User: A proline in one of this target's loops has several nanobody side chains gathered around it. The target is a bacterial DUF4258 domain-containing protein.

Target sequence: MPGEATADDVEIIRKRVRQEQFLLSKHATKRMDLRARTLADIRQVILSGEVVREYPDEKPYPEYLFLGYPRGRNDPCYVVVASNDETIIVTVHDYDPEVYEPDHRTRRRTQ

Starting nanobody: QVQLQESGGGLVQAGGSLRLSCAASGNTSYLFLMGWYRQAPGKEREFVAAISGGGSAVYADSVKGRFTISRDNAKNTVYLQMNSLKPEDTAVYYCASWWGDYWGQGTQVTVSS

Predicted structure:
Amino acid sequence: MPGEATADDVEIIRKRVRQEQFLLSKHATKRMDLRARTLADIRQVILSGEVVREYPDEKPYPEYLFLGYPRGRNDPCYVVVASNDETIIVTVHDYDPEVYEPDHRTRRRTQ
Amino acid sequence: QVQLQESGGGLVQAGGSLRLSCAASGNTSYLFLMGWYRQAPGKEREFVAAISGGGSAVYADSVKGRFTISRDNAKNTVYLQMNSLKPEDTAVYYCASWWGDYWGQGTQVTVSS
Repeated sequence: MPGEATADDVEIIRKRVRQEQFLLSKHATKRMDLRARTLADIRQVILSGEVVREYPDEKPYPEYLFLGYPRGRNDPCYVVVASNDETIIVTVHDYDPEVYEPDHRTRRRTQ
Repeated sequence: QVQLQESGGGLVQAGGSLRLSCAASGNTSYLFLMGWYRQAPGKEREFVAAISGGGSAVYADSVKGRFTISRDNAKNTVYLQMNSLKPEDTAVYYCASWWGDYWGQGTQVTVSS
């Protein structure tokens, strides 16, 4: 049952994003400007990307990490989404090789 | 650009009630989800409750059934009704606006046994 509820939550997020029913946090707006990411890039990551991590105990809302490639495989883009009764883009970041393995998905362990 | 002002804290006996208020002023464009954290001396900050612009609320497990958060959008004010207070509720309560990065200065709540 756990994976089924999670899948429903992600589909709710994607439905809201298709319908432009989401909010941008102040932090996400600043990060998009600094990293030259557009709303179209963010939407593509959420709609066509992959959920690579979930944070169900995060407060106030559960959070989801989406990974996508707006400009092809050399352009990994990560979008953090918080969602419950509303869907909020919390932040956007690029691939950081000190945080993720070269597969873009596996977090590195402390060495 | 945004100021959050808490009020309503004080000293109360266990089992008593208090109502906290948080008034927002200035540019309120990023006041989507508002609510409260609390912090007791020597402890980490703890989420208490939050309410959306549409009135949907979430609560920490430790306060469910005892605390009620509400919102008056016309006044840009959020309220926390705290009932059945326990000594472990003693803390400084901070109003917060999630994802707008605003904090109040805090109001002390002390619950005596």

How do they meet?

Advisor: All structures and binding effects here are computed predictions, with no experiment behind them. Numbering runs sequentially along each chain, without an antibody scheme.

That proline is target Pro60, touched by binder Leu33 in CDR1, Phe47 in the framework, Val58 in CDR2, and Trp98 and Trp99 in CDR3. Binder Trp99 also reaches a hydrophobic patch on the target's strands, while other binder residues meet target Lys26 in a helix and Asp85 in a loop. This design is the current lead.

User: Would a mutant with arginine in place of binder Tyr30 outcompete it?

Advisor: No, it is predicted to lose. Tyr30, in CDR1, rests against target Ser25 and Lys26, and with arginine no reliable binding pose emerges. A positive charge beside that lysine may be unfavorable.

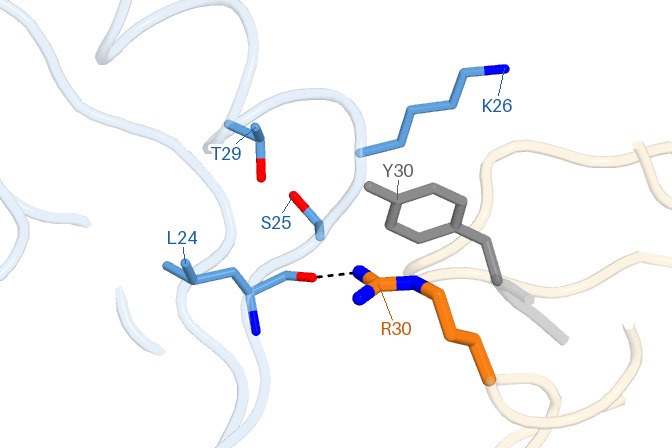
Arginine (orange) in place of Tyr30 (gray), with target Ser25 and Lys26 in blue. Each close-up shows one of several predicted models, with close polar atoms joined by dashes; the description keeps to bonds found in a majority of the models.

User: Does glycine in place of Asp101 improve affinity?

Advisor: No, predicted affinity is steady. Neither residue holds a lasting target contact from this CDR3 position, though binder Val58 loses touch with target Pro60. Aspartate stays.

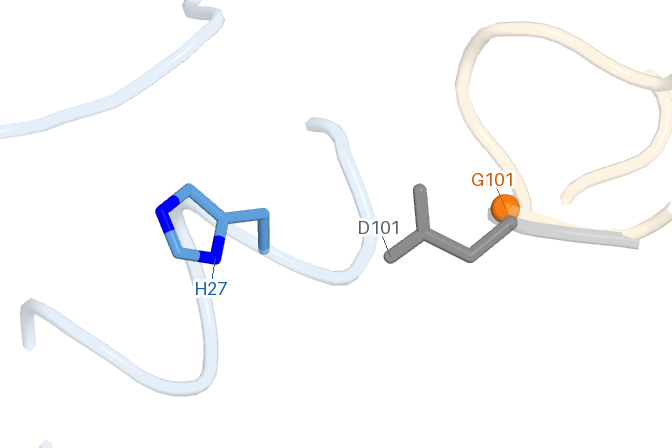
Glycine in place of Asp101, with target His27.

User: Before I order proline in place of Tyr30, does it hurt binding?

Advisor: Yes, predicted binding suffers. The ring that lies against target Ser25 and Lys26 is gone, and the mutant's placement is uncertain. Proline may also constrain the loop's backbone.

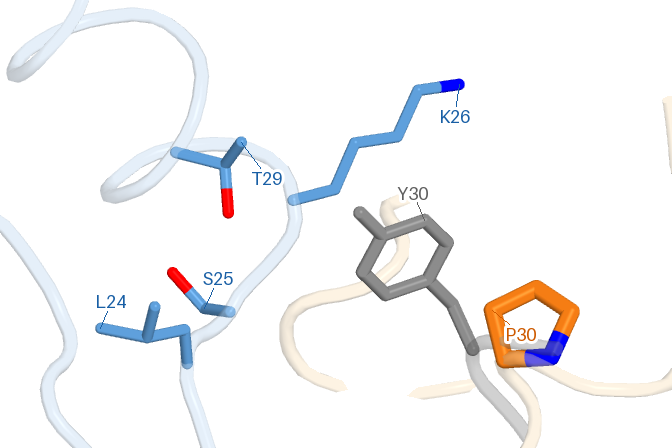
Proline in place of Tyr30, overlaid on the earlier pose, with target Ser25 and Lys26.

User: Does phenylalanine in place of Val58 leave binding intact?

Advisor: No, it is predicted to impair binding severely. Valine sits against target Pro60, where a large ring may not fit, but there is no dependable pose to confirm that.

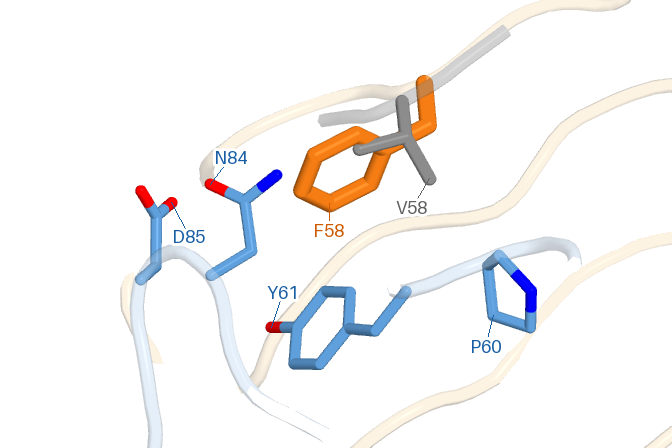
Phenylalanine in place of Val58, with target Pro60 and Tyr61.

User: Classify lysine in place of Ser52: enhancing, neutral or detrimental?

Advisor: Strongly detrimental to predicted affinity. This small CDR2 serine only grazes target Tyr61 and Glu86, and the mutant cannot be placed with confidence. Lysine might seem to suit the nearby glutamate, but perhaps lacks room.

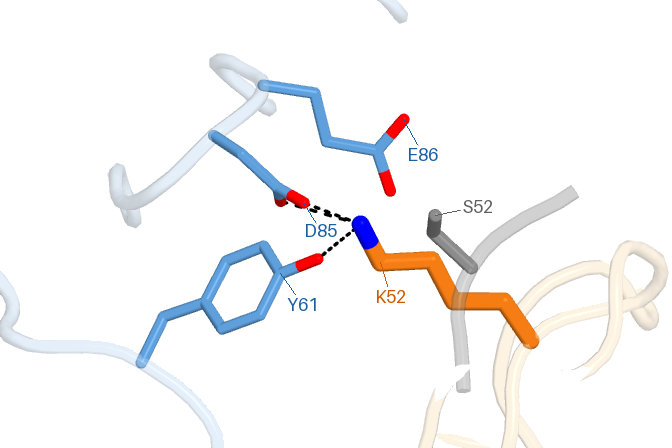
Lysine in place of Ser52, with target Tyr61, Asp85 and Glu86.

User: Would tyrosine in place of Trp99 outcompete the current lead?

Advisor: Yes, it is predicted to, and this mutant becomes the current lead. Tyrosine keeps the contacts with target Ser25, Ala82, Ile88 and Val90, plus the hydrogen bond between its backbone and that of target Lys26. It gives up packing against target Pro60 and Tyr61, and binder Val58 also leaves Pro60. Those losses don't explain a gain, though the smaller ring may fit the hydrophobic patch more comfortably.

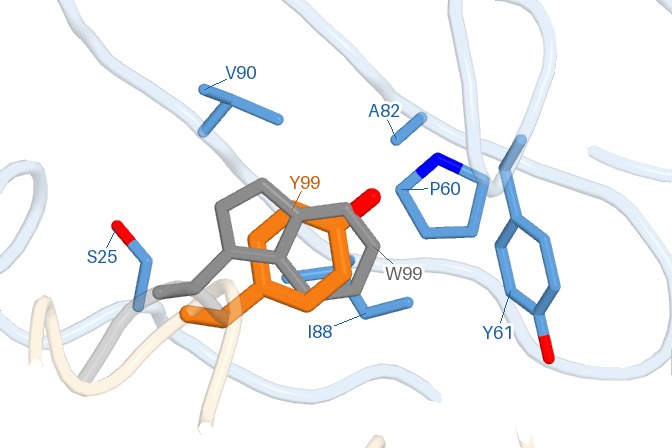
Tyrosine in place of Trp99, with target Pro60, Tyr61, Ala82, Ile88 and Val90.

User: Does histidine in place of Tyr30 improve affinity?

Advisor: No, modelled affinity is about the same. Histidine lies against target Ser25 and Lys26 as tyrosine does, and binder Val58 picks up target Tyr61. One ring apparently stands in for the other here, and tyrosine stays.

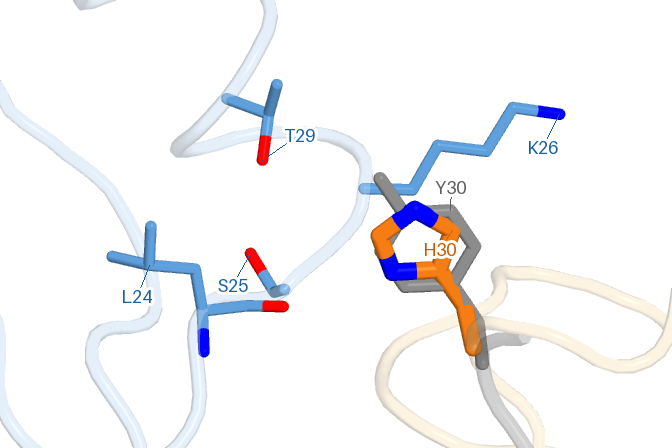
Histidine in place of Tyr30, with target Ser25 and Lys26.

User: Before aspartate in place of Tyr30 goes on the order sheet, does it hurt binding?

Advisor: No, it is predicted to be essentially neutral. Aspartate loses target Ser25 but still touches Lys26 and forms a salt bridge with it. Binder Phe32 takes up target Ser25, and binder Tyr99 reaches target Pro60. These gains may offset the missing ring, but the mutation is not carried forward.

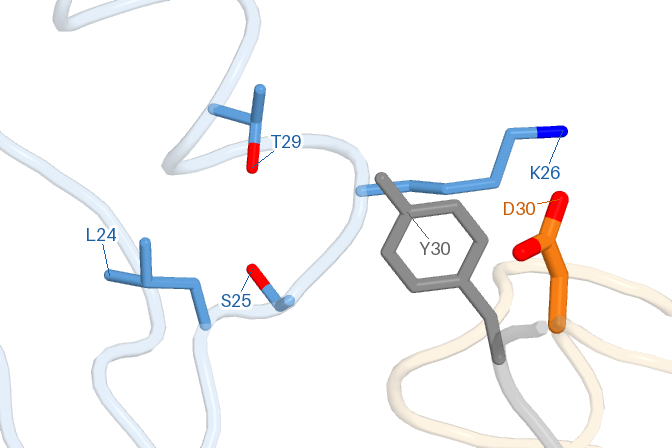
Aspartate in place of Tyr30, with target Ser25 and Lys26.

User: Does arginine in place of Gly54 leave binding intact?

Advisor: Yes, and predicted binding improves, making this the current lead. Glycine in CDR2 hardly reaches target Glu86, whereas arginine forms salt bridges with Asp85 and Glu86 and a hydrogen bond to the Asp85 backbone. Binder Ser52 also replaces Ser56 as a hydrogen-bond partner of target Asp85. Pairing with this acidic loop seems to outweigh the like charge of target Arg16 nearby.

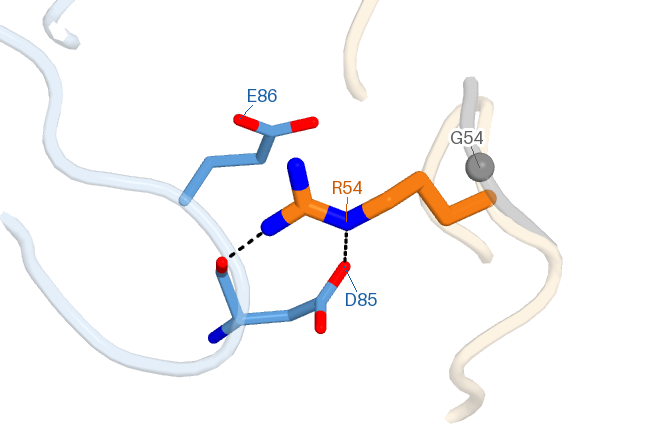
Arginine in place of Gly54, with target Asp85 and Glu86.

User: Is serine in place of Leu33 enhancing, neutral or detrimental?

Advisor: Detrimental, by prediction. Leucine covers target Pro60 and Tyr61, while serine reaches only Tyr61. Binder Arg54 loses its salt bridges, and binder Tyr99 trades target Ser25 for Tyr61. Hydrophobic bulk here probably helps seat the neighboring loops too.

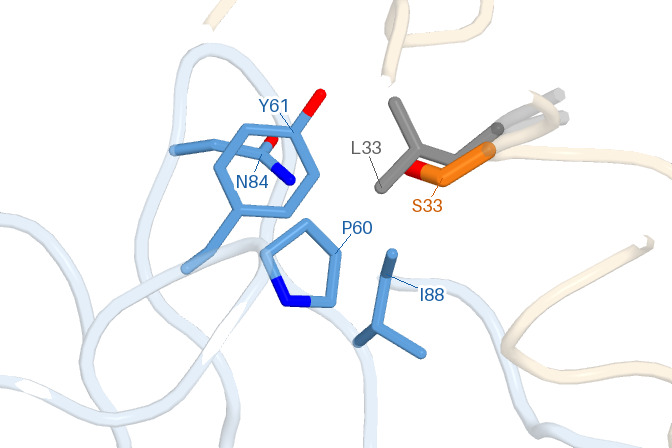
Serine in place of Leu33, with target Pro60 and Tyr61.

User: Would glycine in place of Tyr30 outcompete the current lead?

Advisor: No, it is expected to lose. Without a side chain, the contacts with target Ser25 and Lys26 vanish. Binder Ser52 now touches target Glu86, but binder Arg54 loses its salt bridge there. Unlike aspartate, glycine seems to offer nothing in exchange for the ring.

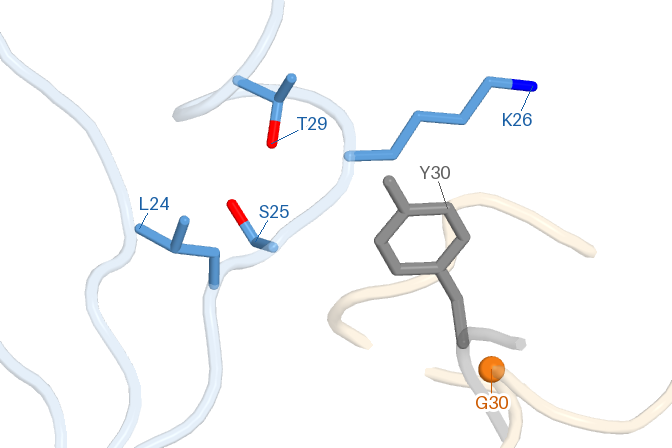
Glycine in place of Tyr30, with target Ser25 and Lys26.

User: Can you tell me whether isoleucine in place of Leu33 improves affinity?

Advisor: It doesn't; computed affinity holds steady. Isoleucine keeps target Pro60 and Tyr61 and adds Glu86 and Ile88. Taken with the serine mutant, this suggests that hydrophobic cover of the proline loop matters more than extra contacts. Leucine stays.

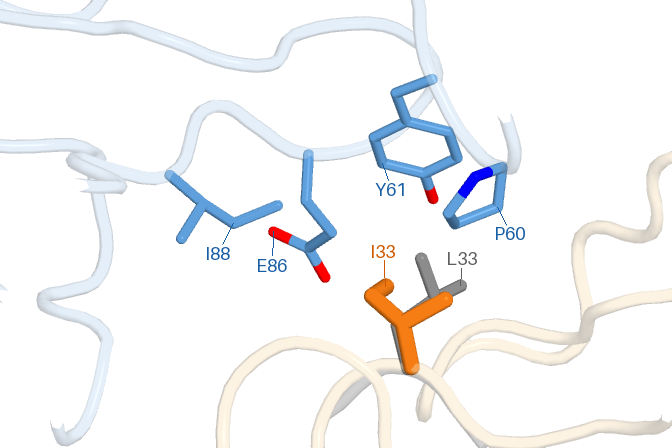
Isoleucine in place of Leu33, with target Pro60, Tyr61, Glu86 and Ile88.

User: Before I order glycine in place of Trp98, does it hurt binding?

Advisor: No, it is predicted to help greatly, and this mutant becomes the current lead. Tryptophan leans on target Pro60, while glycine has no persistent contact. Elsewhere, binder Tyr99 gains a hydrogen bond to the backbone of target Tyr61, binder Val58 regains target Pro60, and binder Ser52 settles against target Asp85. Binder Arg54 is no longer close to target Arg16, and binder Tyr30 and Tyr99 both release target Ser25. Less bulk, or a more flexible backbone, may let the whole interface seat better.

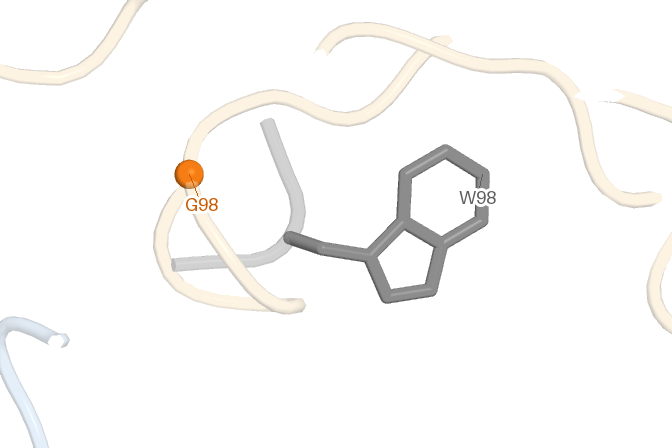
Glycine in place of Trp98, with the old binder overlaid on the new pose.

User: In this lead, does histidine in place of Tyr30 leave binding intact?

Advisor: No, predicted binding is badly impaired. Tyrosine touches target Lys26, but histidine now holds no stable contact. Binder Tyr102 stops packing against target Lys26, binder Tyr99 against target Tyr61, and binder Arg54 loses its bridge to target Glu86. New contacts from binder Leu33 to target Ile88, and from binder Ser52 and Gly53 to target Glu86, apparently cannot compensate. A mutation that is neutral in one design can be costly in a close relative.

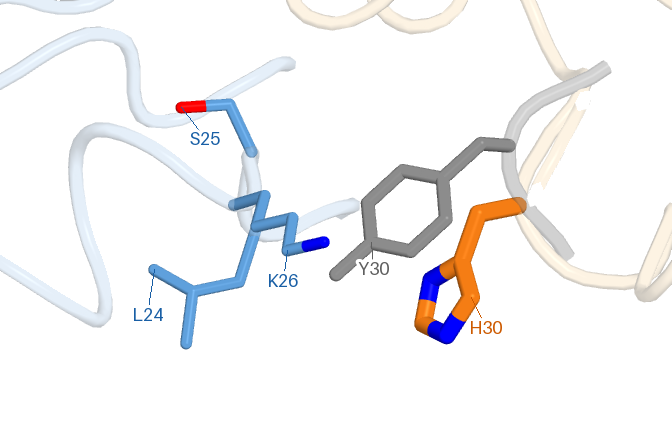
Histidine in place of Tyr30, with target Leu24, Ser25 and Lys26.

User: How would you classify tyrosine in place of Ser56: enhancing, neutral or detrimental?

Advisor: Detrimental to modelled affinity. This CDR2 serine touches target Asp85. Tyrosine adds target Asn84, but binder Arg54 loses its salt bridge with target Glu86, so the ring may disturb the neighboring charge pairing.

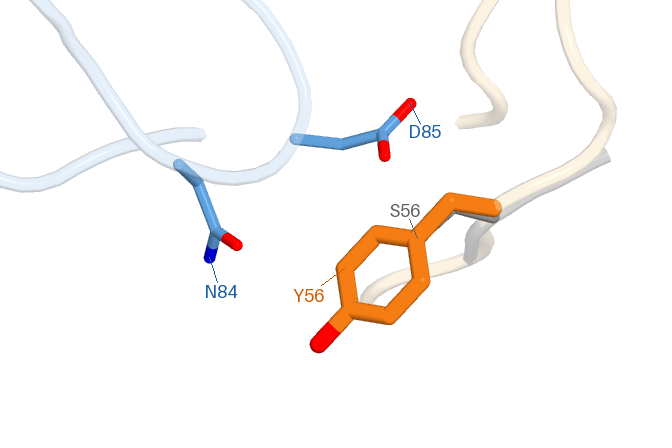
Tyrosine in place of Ser56, with target Asn84 and Asp85.

User: Would tyrosine in place of Arg54 outcompete the current lead?

Advisor: No, the prediction is that it loses. Tyrosine rests against target Glu86 but gives up the salt bridges to Asp85 and Glu86 and the hydrogen bond to the Asp85 backbone. This suggests that size alone cannot replace arginine's charge and hydrogen bonding.

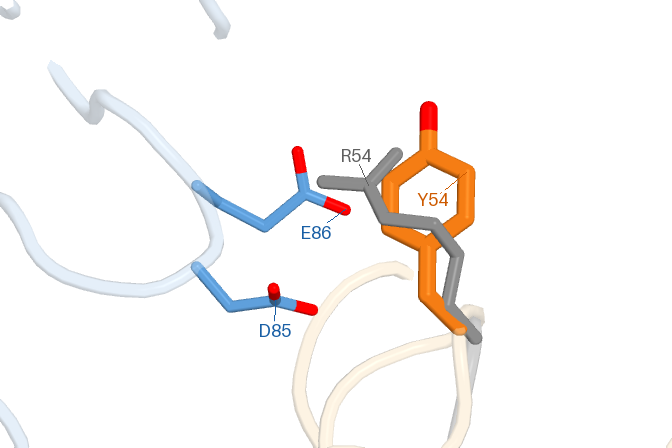
Tyrosine in place of Arg54, with target Asp85 and Glu86.

User: Which design comes out best overall?

Advisor: The one with arginine in place of Gly54, glycine in place of Trp98 and tyrosine in place of Trp99. It is predicted to bind far better than the start, with a confidently modelled interface.

Final sequence: QVQLQESGGGLVQAGGSLRLSCAASGNTSYLFLMGWYRQAPGKEREFVAAISGRGSAVYADSVKGRFTISRDNAKNTVYLQMNSLKPEDTAVYYCASGYGDYWGQGTQVTVSS

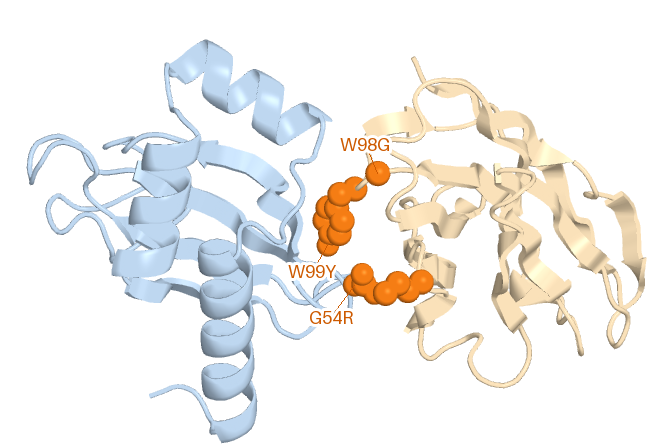
The final complex, with the target pale blue, the binder pale orange and the side chains that differ from the start as orange spheres.

User: What does this target want from a binder?

Advisor: The predictions favor hydrophobic cover of target Pro60 and Tyr61, supplied between them by binder Leu33, Phe47, Ala50 and Val58, with isoleucine equally acceptable at 33. At binder position 99 they prefer tyrosine to tryptophan. In the final design it lies against that loop and target Ala82, Ile88 and Val90, and hydrogen-bonds to target Glu63 and the Tyr61 backbone. Next to it, at 98, they strongly prefer glycine to tryptophan.

For target Asp85 and Glu86, they favor binder Arg54 flanked by small serines at 52 and 56. Target Lys26 is held by binder Tyr30, Asp101 and Tyr102. No replacement tried beats Tyr30, and Asp101 now hydrogen-bonds to the backbone of target Lys26 and His27, so its earlier tolerance of glycine may no longer hold.

On the binder, the predictions argue against lysine at 52, tyrosine at 54 or 56, phenylalanine at 58 and serine at 33. At 30 they disfavor arginine, proline and glycine, and in the final design histidine as well.